# Shaping a nanobody against a winged helix-turn-helix domain

The site on this bacterial winged helix-turn-helix domain-containing protein posed a mixed chemical problem. A binder had to contend with a strand's polar backbone, exposed aromatic rings and charged side chains, replacing the water around each with a suitable partner.

Target sequence: MYLDYNNRIAFHKNRKINLTVKEFDILFFLASYPGQVFTHRQIYETVWGKEYFCDEGNVTAHIGHIRKKIELDPRNPVFIQTVRGIGYKFAKK

Starting nanobody: QVQLQESGGGLVQPGGSLRLSCAASGRTISTDDVSWFRQAPGKEREFVAVARRGGGKAFYADSVQGRFTVSRDDAKNTVYLQMNSLKPEDTAVYYCAIPGRRLSVGESPYWGQGTQVTVSA

All structures and binding outcomes here were computed, and none was measured. Numbering runs sequentially along each chain rather than following an antibody scheme.

In the starting model, the nanobody's CDR3 loop ran alongside target M1 to Y5 and covered target F28 and S32. Its framework met target Y33, Q36 and F38, while CDR2 reached target E45 to E51. Each trial altered the current lead, initially this design.

## Trial 1: R101I, S104P, E107N

The R101I/S104P/E107N variant, modelled with the target, was seemingly a far weaker binder and was dropped. R101 had bonded backbone to backbone with target Y5, while S104 and E107 only grazed the surface. The variant could not be placed reliably. Proline may have distorted the paired strand, but no substitution was isolated.

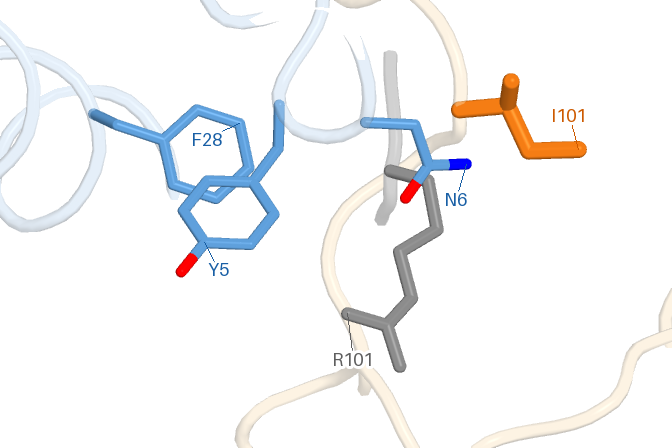
R101I beside target Y5, N6 and F28, with the old side chain gray, the new one orange and target residues blue. Dashes in these pictures mark polar contacts in a single prediction; some don't hold up in repeat predictions, and the text doesn't count them.

## Trial 2: R52L, R53S

When R52L and R53S were modelled, the complex was destabilized, so neither was kept. L52 added target T46 and K50 to arginine's contact with target G49, but S53 lost the hydrogen bond to target Y5. Target K50 also exchanged packing against binder F59 for a salt bridge with binder D33. The new contacts apparently did not compensate.

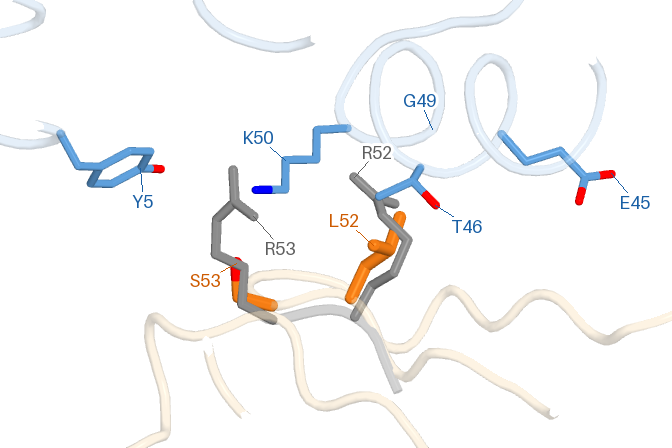
R52L and R53S with target Y5, T46, G49 and K50.

## Trial 3: P99A

Carrying P99A, the binder formed a weaker predicted interaction than the current lead, which stayed. Proline had rested on target F28, whereas the smaller alanine only brushed target S32 and Y33. Framework contacts with target Q36 and F38 also slipped, suggesting a looser fit.

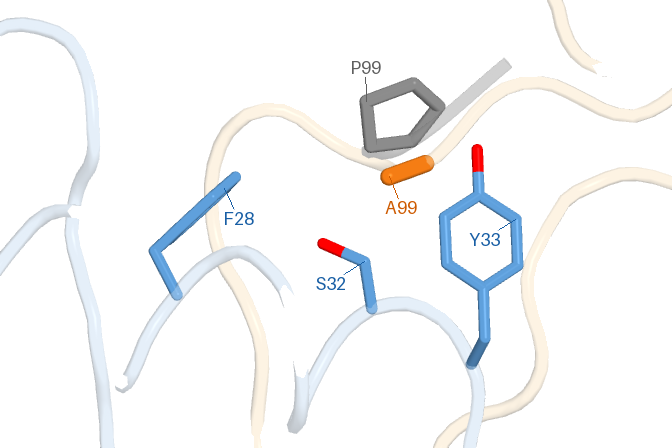
P99A with target F28, S32 and Y33.

## Trial 4: T31N

The T31N variant was predicted to bind about as well as the current lead and was not adopted. Neither side chain at this CDR1 position engaged the target consistently.

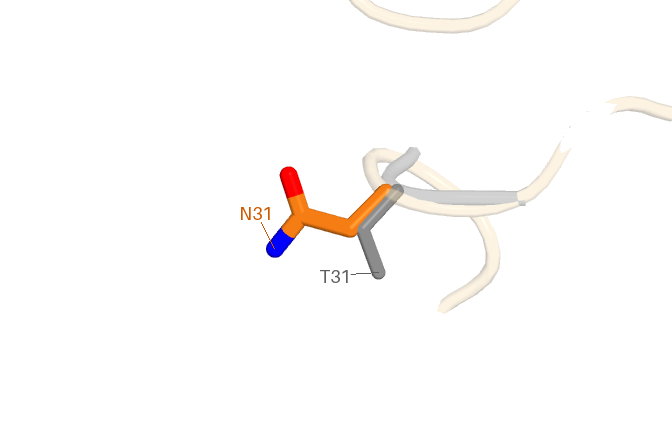
T31N, with no target residue near enough to draw.

## Trial 5: P99D

Modelled in complex, the P99D variant appeared to bind far more weakly and was discarded. No dependable binding geometry emerged. Where proline had covered target F28, a carboxylate would probably have had to shed water with no countercharge to repay the cost.

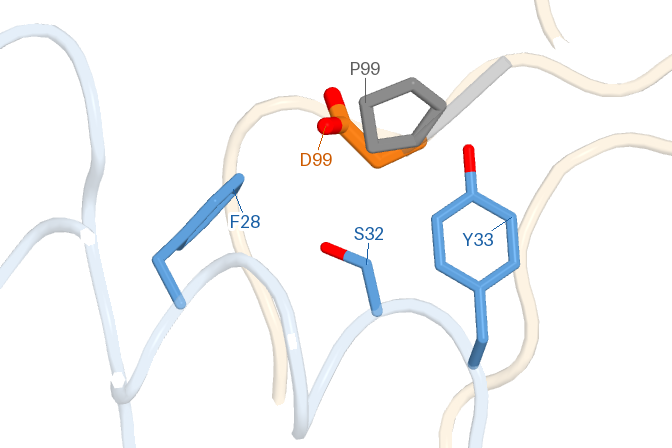
P99D with target F28, S32 and Y33.

## Trial 6: P99A, S104Y, P109A

When P99A, S104Y and P109A were modelled together, the complex was stabilized, and this variant became the current lead. Y104 lay against target Y2, which serine had scarcely reached. A109 kept proline's contact with target Y33 and gained a backbone hydrogen bond with target S32, plausibly because alanine has the amide hydrogen that proline lacks.

A99 only skimmed target F28. Since P99A alone had hurt, the benefit probably came from one or both of its companions.

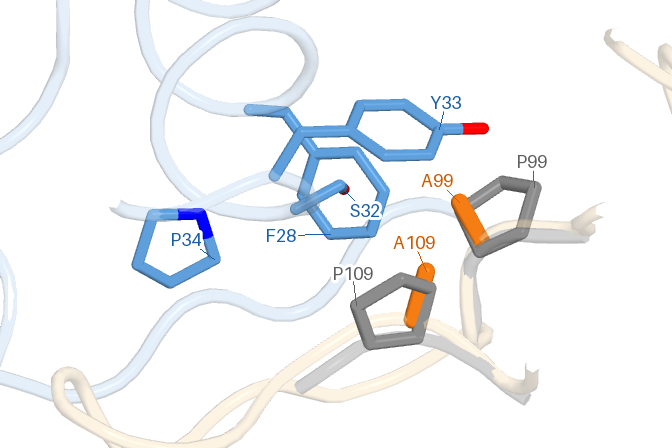
P109A and P99A with target F28, S32, Y33 and P34.

## Trial 7: S35D, R52F, G106L

With S35D, R52F and G106L, the predicted interaction was far weaker than the current lead's, and all three were dropped. The original residues had made only glancing contacts, and the variant had no trustworthy placement. A buried charge near target Y33 or crowding by the larger side chains could have been responsible.

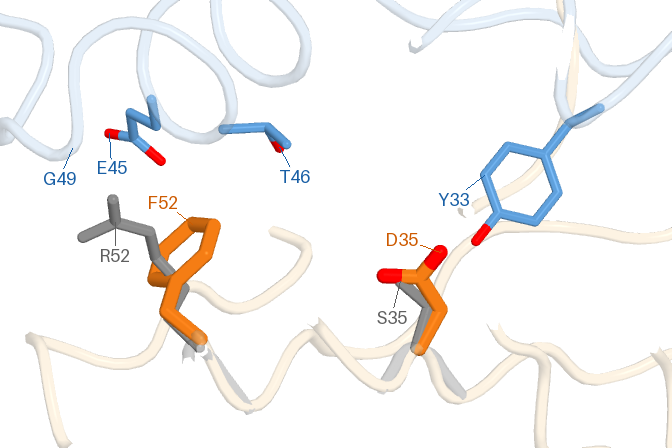
R52F and S35D laid onto the earlier design's pose, with target Y33, E45, T46 and G49.

## Trial 8: F59H, L103F, V105T

The F59H/L103F/V105T variant was a worse predicted binder than the current lead and was set aside. H59 gained target T46 but lost target G49 and K50, while F103 preserved leucine's contacts. T105 added a hydrogen bond to the backbone of target M1 but lost target F79. Reduced hydrophobic packing at binder position 59 or 105 may explain the decline.

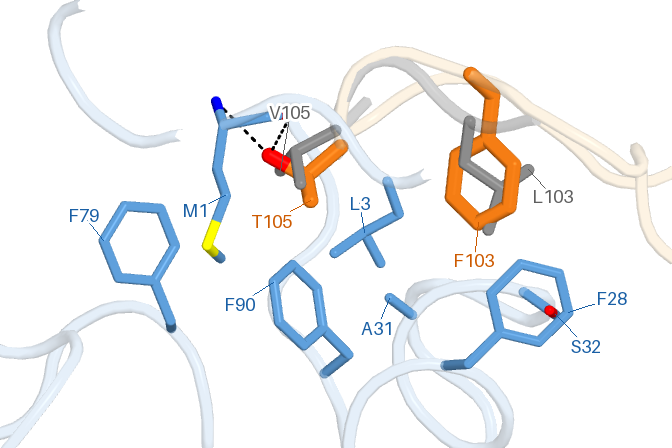
L103F and V105T with target M1, L3, F28, F79 and F90.

## Trial 9: D33N

The modelled D33N variant seemed no different as a binder, so the current lead stood. Aspartate had lacked a stable contact, and asparagine only brushed target T46. Binder R52 gained a hydrogen bond to that residue's backbone without evident benefit.

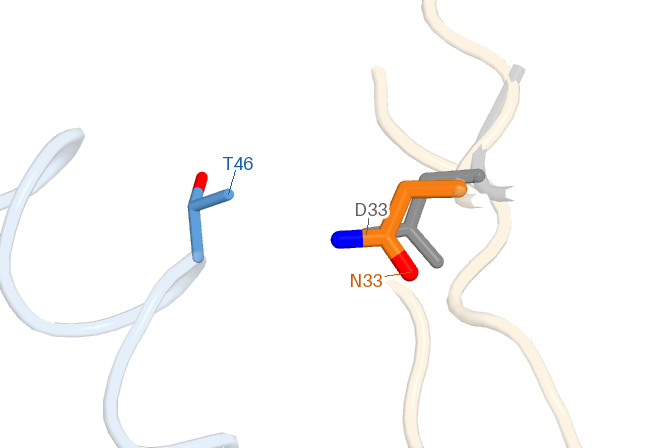
D33N with target T46.

## Trial 10: D33N, R53G

When D33N and R53G were modelled, the complex was stabilized, and both entered the current lead. G53 gave up the hydrogen bond to target Y5, and N33 again brushed target T46. Binder R52 bonded to that threonine's backbone, binder A97 settled onto target Y33, and binder L103 left target S32.

Because D33N alone was neutral, R53G seemed decisive, at least alongside N33. Glycine's flexibility may have let CDR2 sit more comfortably.

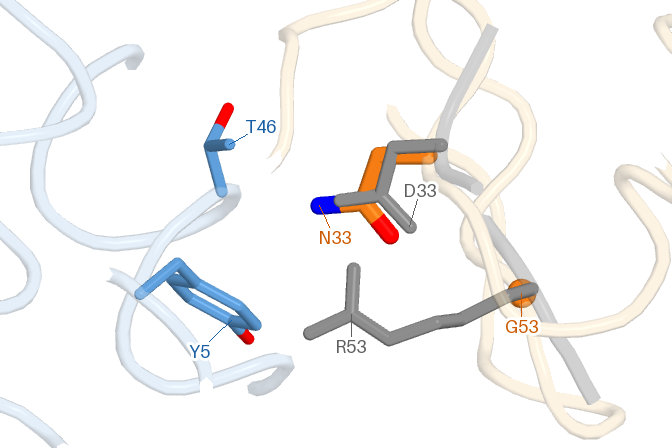
R53G and D33N with target Y5 and T46.

## Trial 11: G100K

Carrying G100K, the binder formed a stronger predicted interaction and became the current lead. Like glycine, lysine hardly touched target F28, so its own contacts did not explain the gain. Binder A99 now pressed against that ring while binder R102 stopped packing against target D4, suggesting a shift in the loop.

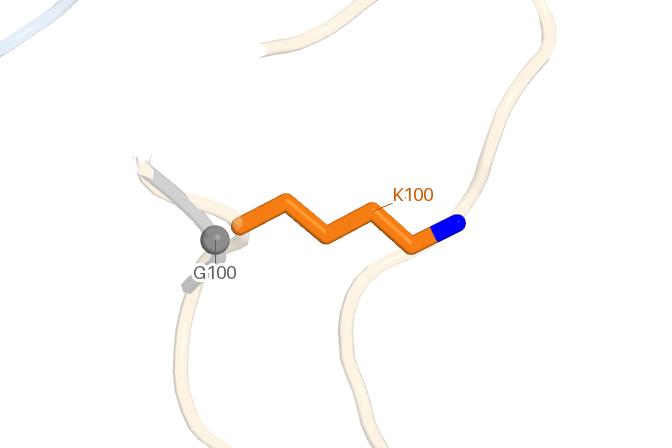
G100K, with no target residue near enough to draw.

## Trial 12: A99S

The A99S variant was predicted to be about as good a binder as the current lead and was not kept. Serine maintained contact with target F28 and added a hydrogen bond to target S32, which perhaps only repaid the cost of dehydrating its hydroxyl.

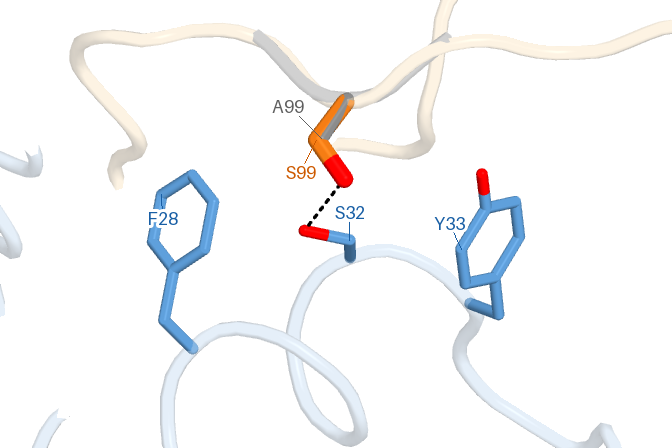
A99S with target F28, S32 and Y33.

## Trial 13: L103I

Modelled with the target, the L103I variant seemed to bind much as before, so leucine stayed. Packing moved from target L3 and A31 to target F28 and S32, and binder R102 regained target D4. The backbone bond with target L3 survived, and the two isomers apparently offered comparable hydrophobic cover.

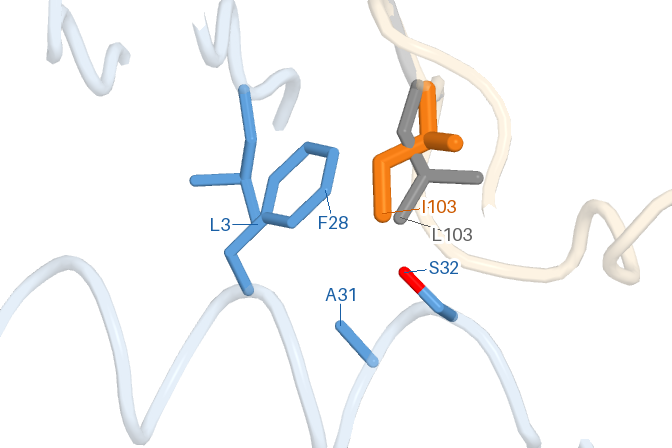
L103I with target L3, F28, A31 and S32.

## Trial 14: R101L

When R101L was modelled, the complex's stability was essentially unaffected, and arginine was retained. Leucine kept the backbone bond with target Y5 and added packing against it. This position seemed to contribute chiefly through its main chain.

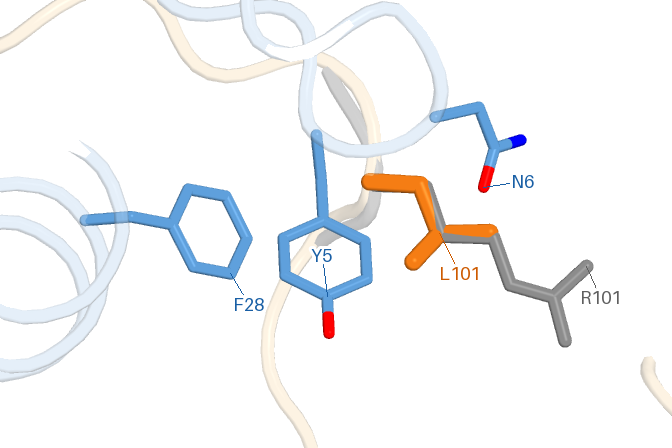
R101L with target Y5, N6 and F28.

## Trial 15: I98Y, A109L

With I98Y and A109L, the computed interaction was far weaker than the current lead's, and the pair was rejected. I98 had grazed target Y33, while A109 had rested on it and bonded to target S32. No convincing complex emerged. Enlarging side chains beside that ring may have crowded it, though neither substitution was tested alone.

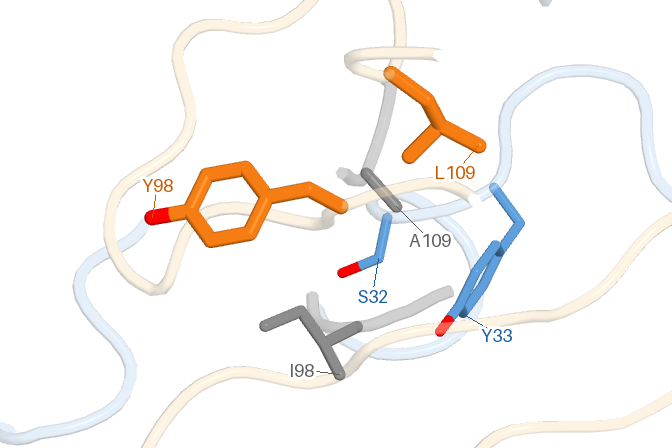
A109L and I98Y with target S32 and Y33.

## Trial 16: R102E, L103I

The R102E/L103I variant roughly matched the current lead in predicted binding and was not adopted. E102 kept arginine's packing against target Y2 and added a hydrogen bond to it, but also touched the like-charged target D4, so attraction and repulsion may have cancelled. I103 repacked as before, and binder A99 lost target F28.

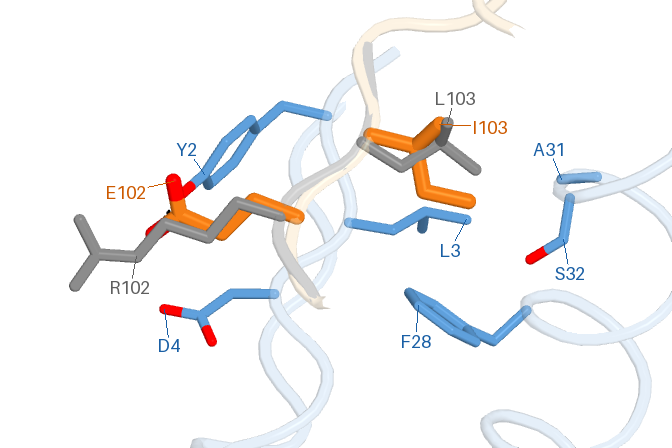
L103I and R102E with target Y2, L3, D4 and F28.

## Trial 17: F59Y, R102H

The F59Y/R102H variant, modelled in complex, was seemingly a weaker binder and was dropped. Y59 gained hydrogen bonds to the backbone of target G49 and K50 but lost target E51. H102 added a hydrogen bond to target Y2, while binder V105 lost target F79. The lost packing may have outweighed the new bonds.

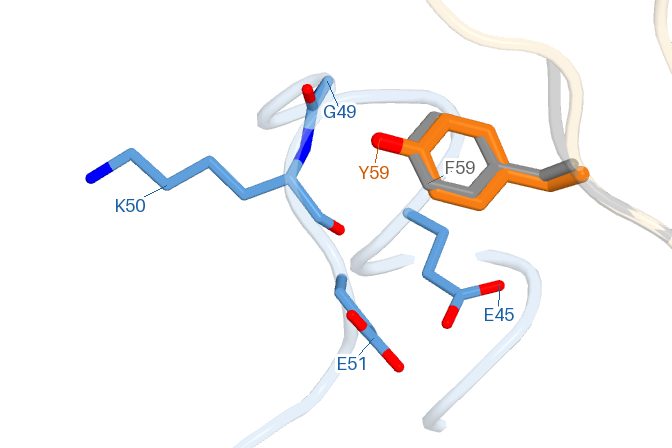
F59Y with target E45, G49, K50 and E51.

## What this target wants from a binder

The best design came from trial 11 and carried D33N, R53G, P99A, G100K, S104Y and P109A. It was predicted to bind far better than the start, with a confidently modelled interface.

Final sequence: QVQLQESGGGLVQPGGSLRLSCAASGRTISTDNVSWFRQAPGKEREFVAVARGGGGKAFYADSVQGRFTVSRDDAKNTVYLQMNSLKPEDTAVYYCAIAKRRLYVGESAYWGQGTQVTVSA

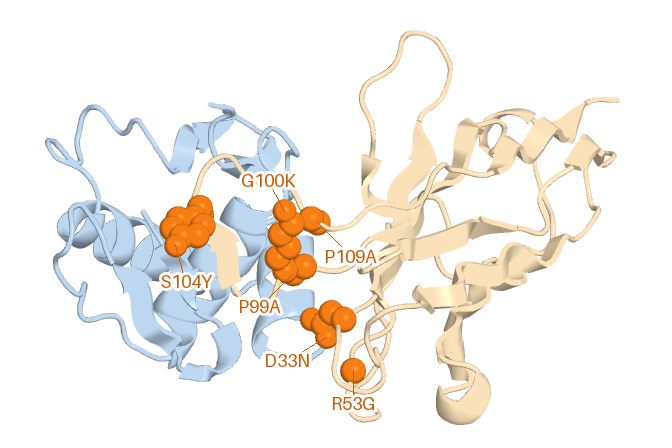
The final complex, with the target pale blue, the binder pale orange and side chains that differ from the start as orange spheres.

The predictions favored a CDR3 whose backbone at positions 101, 103 and 105 paired with target Y5, L3 and M1. Side chains at 101 and 102 had some freedom, and 103 accepted leucine or isoleucine. The best model placed valine at 105 against target F79 and F90, tyrosine at 104 against target Y2, and alanine at 109 beside target S32, although these were never varied singly.

They also favored a small, uncharged residue at binder position 99, with glycine at 53 and lysine at 100 apparently helping indirectly. Binder F37, F47 and W111 supplied aromatic packing around target Y33 and F38, and binder F59 covered target E45 and G49 to E51.

The models argued against aspartate near target F28 and, less certainly, against charge or bulk near target Y33, proline within the paired strand, and trading hydrophobic packing for extra hydrogen bonds.